# Side-chain edits in a nanobody against a Spizellomyces REM-1 domain-containing protein

Target sequence: MSSQEELADALIQQRGREAELDLEVRGLRRTIEVLKNKNASLPNPPEGHTQKIQVLEAAVKDLQRELRRQESEHDEIIERTLSTLRRGSSGSVGGKDLGGGEGGDRK

Starting nanobody: EVQLVESGGGLVQTGGSLRLSCTASGSIIDFNYMGWYRQVPGTQYELVAGIHSGGSTSYEDSVKGRFTISRDNAKNTLYLQMNSLKPEDTGMYYCAGYSLRSRSLSWGQGTQVTVSS

Computed backbone of the complex, before any changes:
């Protein structure tokens, strides 16, 4: 098993983790939206709606922080892959590197 | 709906340890995200520690290095190991789980943690 195959596997698994986190954030935000809309339509919202919103908002912030961390790991994997390809090839690589622009949310 | 029940709270002196447990009536595998929250009455809920279904964990800055969240899927239990406790850790601790599949939050009744000087 080559180091290149291991790096490609890592990128695939990393992409899966990011997609999973993104789905969770979107689901949480949808649930928050529904609860906030119900609260706004009532003069005295049910007990627990405000508590649920607080809990869910904290979870969103936590998951967004984790997603940013995963995106950083994605960028690191890409950089290691590019570095490995540069060292392993006397300039014949580069056009097919695994990473180039996919970690491209360079803020 | 899955029921969550917290236990393990109590009175402990500064520097002490407690282990909180959160036991589910159903399978906790269905929760994509679980976390421990705490509240001093009259304040907002604070996320203390979270655990993603993929195993990643996160911690509020003031508890990093002192608290450890873990889950045991076979026992349907979420844990919070709390070491080096401080008076500012005093509060009501709640376990919560969010299921993407059901788009619902389960929330326990809480367990009191009191840290004396």
């Amino acid at each position: 098993m080559s180091s290149q195959e291991e790096l490609a596997d890592a990128l695939i698994q990393q992409r899966g983790r990011e997609a999973e986190l993104d789905l969770e954030v979107r689901g949480l935000r949808r649930t928050i939206e529904v609860l906030k809309n119900k609260n706004a339509s009532l003069p005295n919202p049910p007990e627990g709606h405000t508590q649920k919103i607080q809990v869910l908002e904290a979870a969103v912030k936590d998951l967004q922080r984790e997603l940013r961390r995963q995106e950083s790991e994605h960028d690191e994997i890409i950089e290691r892959t590019l570095s490995t390809l540069r060292r392993g090839s006397s300039g014949s690589v580069g056009g097919k590197d695994l990473g180039g622009g996919e970690g491209g949310d360079r803020k | 709906e899955v029921q969550l029940v917290e236990s393990g709270g109590g009175l402990v002196q500064t520097g002490g340890s407690l282990r909180l447990s959160c036991t589910a009536s159903g399978s906790i595998i269905d929760f994509n995200y679980m976390g421990w929250y705490r509240q001093v009455p009259g304040t907002q809920y604070e996320l203390v520690a979270g655990i993603h279904s993929g195993g990643s964990t996160s911690y509020e800055d003031s508890v990093k290095g002192r608290f450890t969240i873990s889950r045991d899927n076979a026992k349907n239990t979420l844990y919070l190991q709390m070491n080096s406790l401080k008076p500012e850790d005093t509060g009501m601790y709640y376990c919560a789980g969010y299921s993407l599949r059901s788009r619902s939050l389960s929330w326990g009744q809480g367990t009191q943690v009191t840290v004396s000087s």

The site lay on two helical stretches of the target, Glu20 to Thr31 and Gln51 to Leu63, where nonpolar side chains sat among charged ones. The nanobody, numbered sequentially along its chain, met it with all three CDR loops and several framework residues. All structures and binding outcomes here were computed, and none was measured.

## R103Y

Arg103, in the nanobody's CDR3, only grazed target Thr31 and was changed to tyrosine. Predicted affinity was higher, and this became the working design. Tyr103 packed against target Gly27 and Arg30, and its backbone hydrogen-bonded to Thr31. Removing a positive charge near Arg30 may have helped, apart from any added packing.

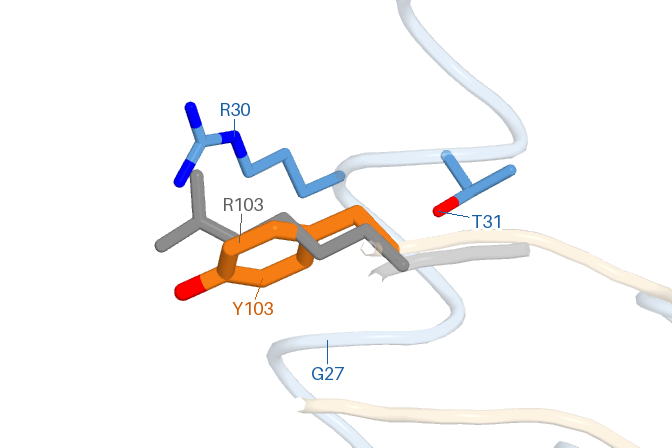
R103Y beside target Gly27, Arg30 and Thr31, with the old side chain in gray, the new one in orange and target residues in blue. Here and below, any dashes link polar atoms that lie close in one sampled model; the discussion ignores those that don't recur across predictions.

## L105S

Serine replaced CDR3 Leu105, which rested on target Lys52, Val55 and Leu56. By the model, this design was far less likely to bind, and the edit was dropped. No reliable pose emerged, probably because a small polar side chain could not cover this largely nonpolar patch.

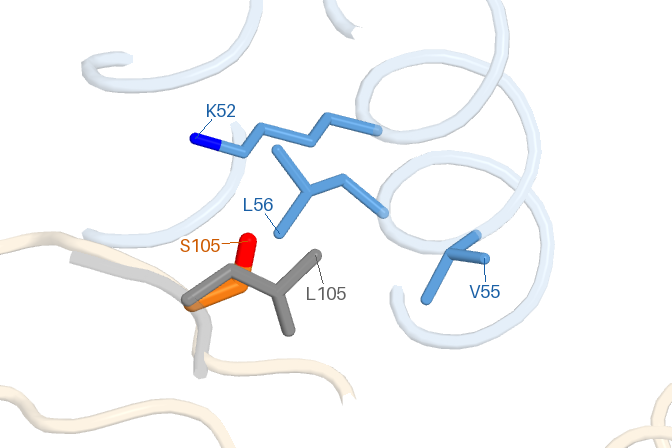
L105S overlaid on the working design's pose, with target Lys52, Val55 and Leu56.

## Y98W

CDR3 Tyr98 lay against target Gly27, Leu28, Thr31 and Leu56, hydrogen-bonding to Thr31 and the Gly27 backbone. With tryptophan there, predicted affinity rose, and the edit joined the working design. Trp98 kept the Thr31 bond and packed on Gly27, Leu28, Leu56 and now Glu24, while nanobody Leu100 lost touch with Glu24. The larger ring probably filled the space between the helices better, outweighing the lost bond to Gly27.

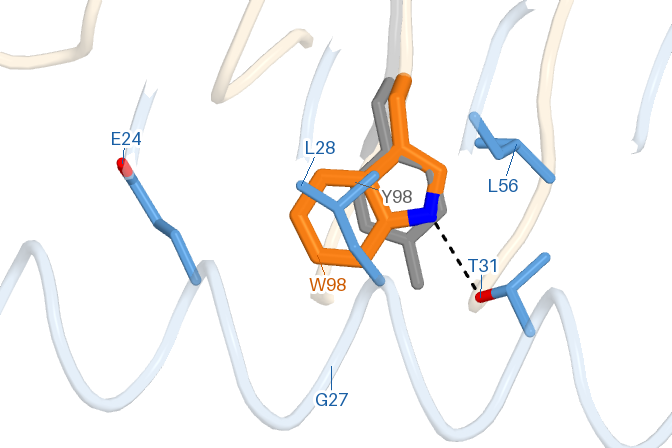
Y98W among target Glu24, Gly27, Leu28, Thr31 and Leu56.

## S58Q

Ser58 in CDR2, which hydrogen-bonded to target Asp62, became glutamine. The model rated binding much less likely, so serine stayed. The complex could not be placed with confidence. Glutamine can also donate hydrogen bonds, but it may have been too long for this spacing.

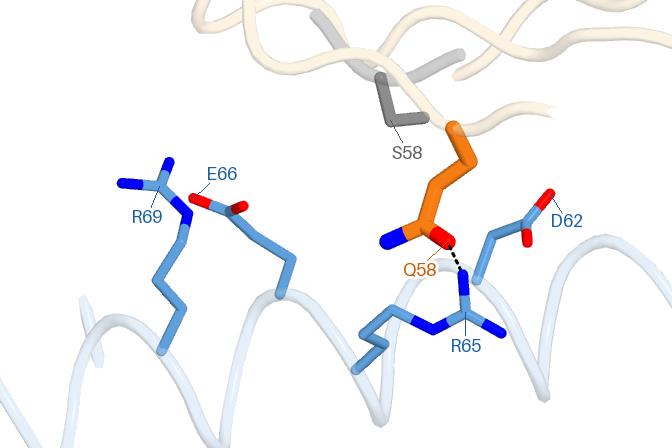
S58Q near target Asp62, Arg65, Glu66 and Arg69.

## W98R

Arginine took the place of Trp98, which bonded to target Thr31 and packed on Glu24, Gly27, Leu28 and Leu56. Predicted affinity fell sharply, and tryptophan was retained. The model found no dependable pose. Despite the nearby Glu24, a flexible, charged side chain was probably a poor substitute for a flat ring against the leucines.

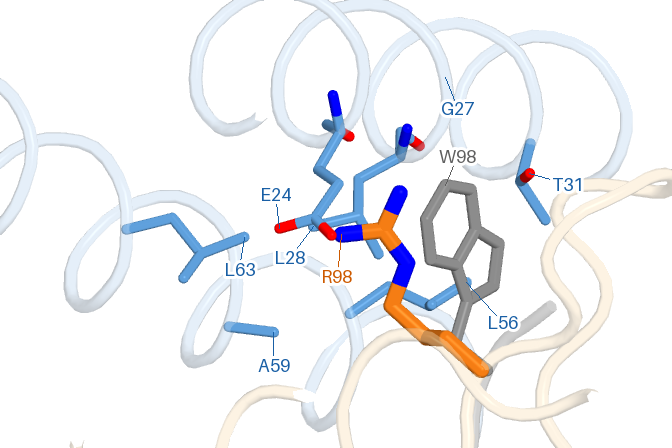
W98R overlaid on the working design's pose, with target residues including Glu24, Leu28, Thr31 and Leu56.

## N32S

Asn32 in CDR1 leaned on target Glu24 and was shortened to serine. The design was far less likely to bind, by the model, and was set aside. Ser32 hydrogen-bonded to Glu24, nanobody Ser56 bonded to target Glu66, and nanobody His52 moved from Glu66 to Leu21. However, Trp98 and Tyr103 both lost their bonds to target Thr31, suggesting that the new CDR1 and CDR2 contacts came at the expense of CDR3.

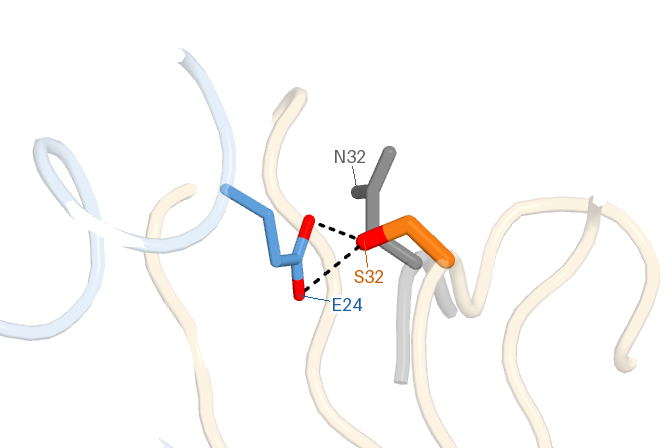
N32S beside target Glu24.

## S53R

CDR2 Ser53, hydrogen-bonded to target Glu20 and Glu24, was changed to arginine. Predicted affinity was about the same, and the working design kept serine. Arg53 formed a salt bridge with Glu20, while neighboring His52 left target Leu63 and Glu66 for Leu21 and Glu24. The gains and losses appeared to cancel.

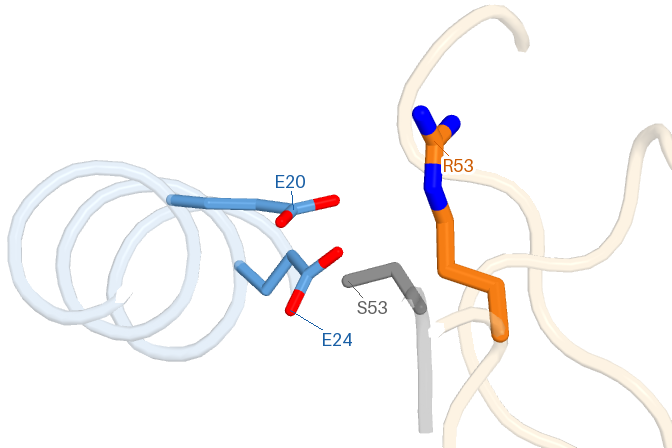
S53R with target Glu20 and Glu24.

## H52N

His52 in CDR2 hydrogen-bonded to target Asp62 and packed against Leu63 and Glu66. Substituting asparagine gave a much lower predicted affinity, so histidine remained. Asn52 touched and bonded to Glu24 instead, and Tyr103 lost its backbone bond to target Thr31. The shorter side chain may have been unable to engage Glu24 while staying on the other helix.

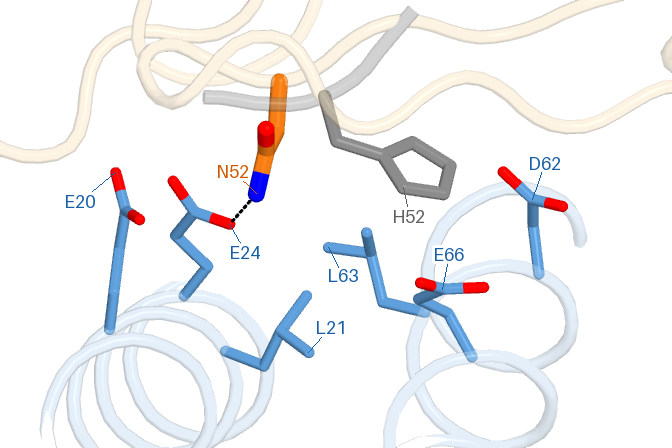
H52N among target Glu20, Leu21, Glu24, Asp62, Leu63 and Glu66.

## W98L

Leucine replaced Trp98, the ring spanning target Glu24, Gly27, Leu28 and Leu56 and bonded to Thr31. Binding became far less likely in the model, and the edit was discarded. No pose was well supported. Nonpolar character alone seemed insufficient, since leucine lacks both the broad face and the hydrogen-bond donor of tyrosine and tryptophan.

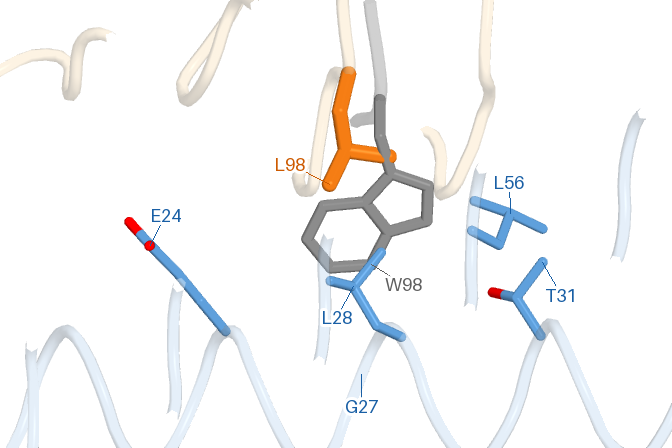
W98L with target Glu24, Gly27, Leu28, Thr31 and Leu56.

## L105E

Leu105, packed on target Lys52, Val55 and Leu56, was changed to glutamate. A large drop in predicted affinity kept leucine in place. The binding geometry was uncertain. Glutamate could in principle pair with Lys52, but burying its charge against Val55 and Leu56 would probably cost more.

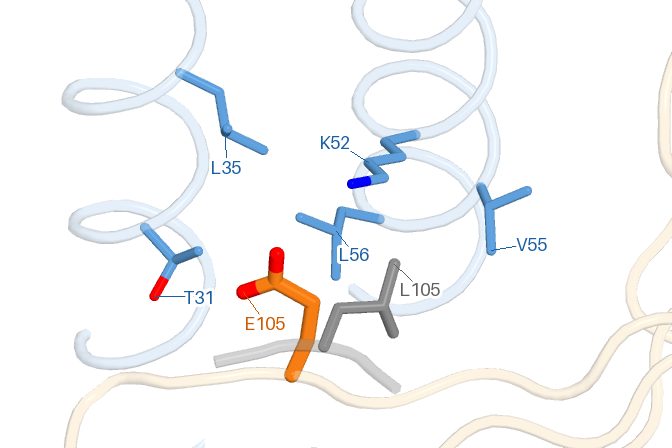
L105E near target Thr31, Leu35, Lys52, Val55 and Leu56.

## L105N

Asparagine was next substituted for Leu105 over the same target patch of Lys52, Val55 and Leu56. This design was much less likely to bind, according to the model, and was not kept. It yielded no trustworthy pose. Asparagine is close to leucine in size, so its polarity was the likely problem.

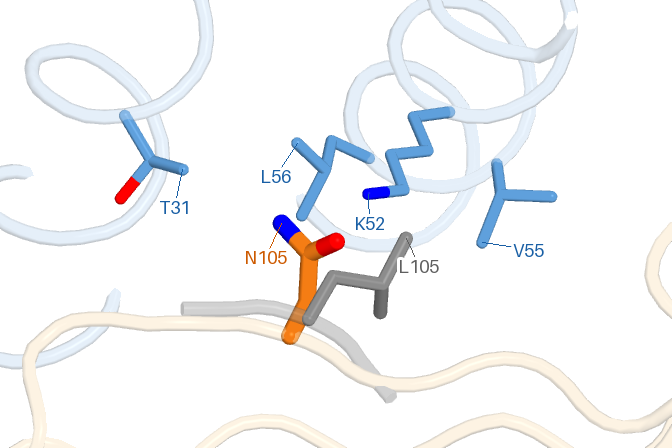
L105N overlaid on the working design's pose, with target Thr31, Lys52, Val55 and Leu56.

## Y33D

CDR1 Tyr33 covered target Ala59, Asp62 and Leu63 and hydrogen-bonded to Asp62. With aspartate in its place, predicted affinity was far lower, and tyrosine stayed. The model did not settle on a pose. The edit removed a ring and a donor and introduced negative charge near Asp62, any of which could have hurt.

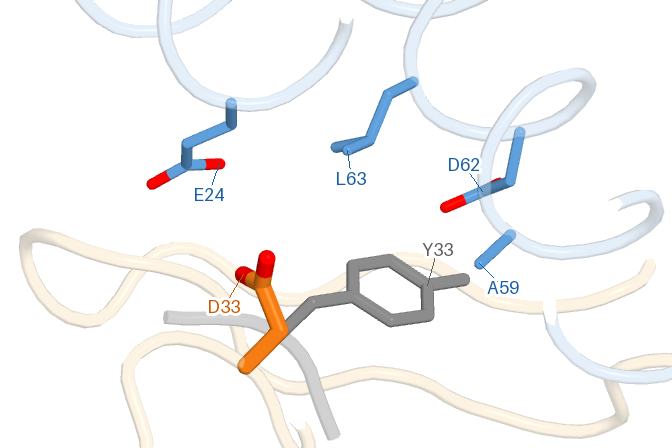
Y33D with target Glu24, Ala59, Asp62 and Leu63.

## L100V

Leu100 in CDR3, which touched target Leu23, became valine. The model judged binding far less likely, and leucine was retained. No convincing pose was obtained. Valine's shorter, beta-branched side chain may have missed Leu23 or altered the loop, but that modest contact did not explain so large an effect.

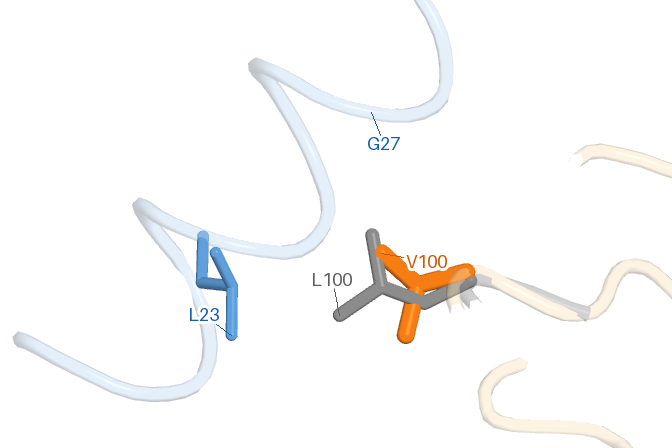
L100V beside target Leu23 and Gly27.

## L105W

Tryptophan replaced Leu105 against target Lys52, Val55 and Leu56. Predicted affinity dropped steeply, leaving the working design unchanged. The nanobody again could not be positioned reliably. The ring was probably too bulky, which, taken with the polar substitutions, suggested a need for a nonpolar side chain of about leucine's size.

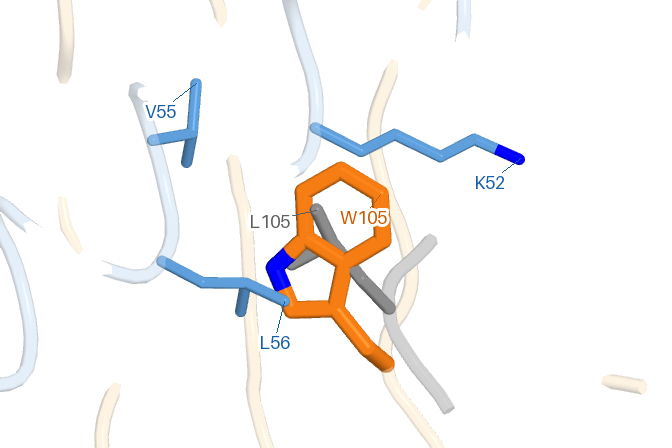
L105W with target Lys52, Val55 and Leu56.

## H52R

His52, bonded to target Asp62 and resting on Leu63 and Glu66, was changed to arginine. By the model, the design was more likely to bind, and it became the working design. Arg52 packed on Leu21 and Leu63 and formed a salt bridge with Glu24. Nanobody Tyr33 stopped packing on Asp62 but kept its hydrogen bond. Arginine's length probably let it lie across leucines from both helices while pairing its charge.

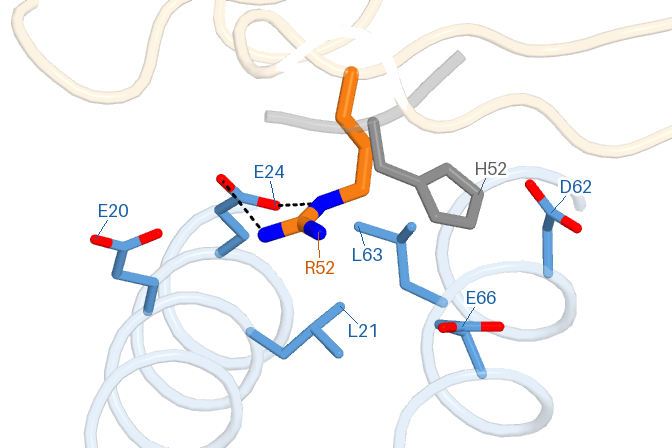
H52R among target Glu20, Leu21, Glu24, Asp62, Leu63 and Glu66.

## Y103T

Threonine replaced Tyr103, which packed on target Gly27 and Arg30 and bonded to Thr31 through its backbone. Predicted affinity was essentially unchanged, and tyrosine was kept. Thr103 only brushed Arg30 and Thr31. The ring's contacts therefore seemed dispensable, and the earlier gain here may have come mainly from removing arginine.

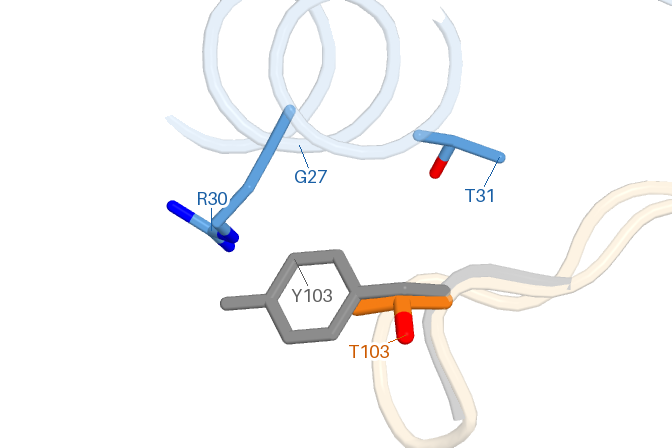
Y103T beside target Gly27, Arg30 and Thr31.

## R52Y

Arg52, which lay on target Leu21 and Leu63 and paired with Glu24, was changed to tyrosine. The resulting design was much less likely to bind, by the model, so arginine remained. Its pose was unresolved. Tyrosine could not form the salt bridge, and its rigid ring, larger than histidine's, may have fitted poorly.

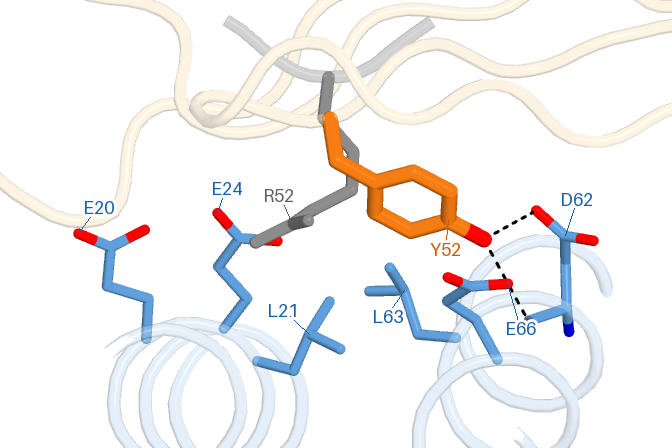
R52Y among target Glu20, Leu21, Glu24, Asp62, Leu63 and Glu66.

## Final design and target preferences

The best design carried H52R/Y98W/R103Y. Its predicted affinity was far higher than the starting nanobody's, and its interface was modelled with moderate confidence.

Final nanobody: EVQLVESGGGLVQTGGSLRLSCTASGSIIDFNYMGWYRQVPGTQYELVAGIRSGGSTSYEDSVKGRFTISRDNAKNTLYLQMNSLKPEDTGMYYCAGWSLRSYSLSWGQGTQVTVSS

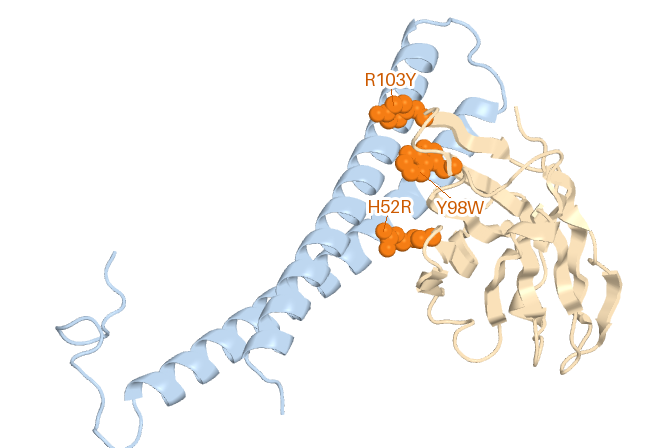
The whole final complex, with the target in pale blue, the nanobody in pale orange and the side chains changed by H52R/Y98W/R103Y as orange spheres.

The predictions favored side chains that spanned the two helices. At nanobody position 98, this meant a broad aromatic with a donor for target Thr31, tryptophan more than tyrosine. At position 52, it meant arginine, long enough to cover target Leu21 and Leu63 and pair with Glu24.

They also favored keeping Leu105 on target Val55 and Leu56, and Tyr33 and Ser58 as donors to Asp62. Asn32 and Leu100 were best left alone, although neither contacted the target in the final model. Framework Tyr37, Tyr45, Leu47 and Trp107 lined the target helix from Gln51 to Asp62 but were never varied. Position 53 accepted serine or arginine, and position 103 accepted either of the uncharged residues tried.

The predictions argued against polar, charged or oversized side chains at 105, arginine or leucine at 98, asparagine or tyrosine at 52, aspartate at 33 and glutamine at 58. A new hydrogen bond or salt bridge brought no predicted gain when it displaced contacts that mattered as much or more.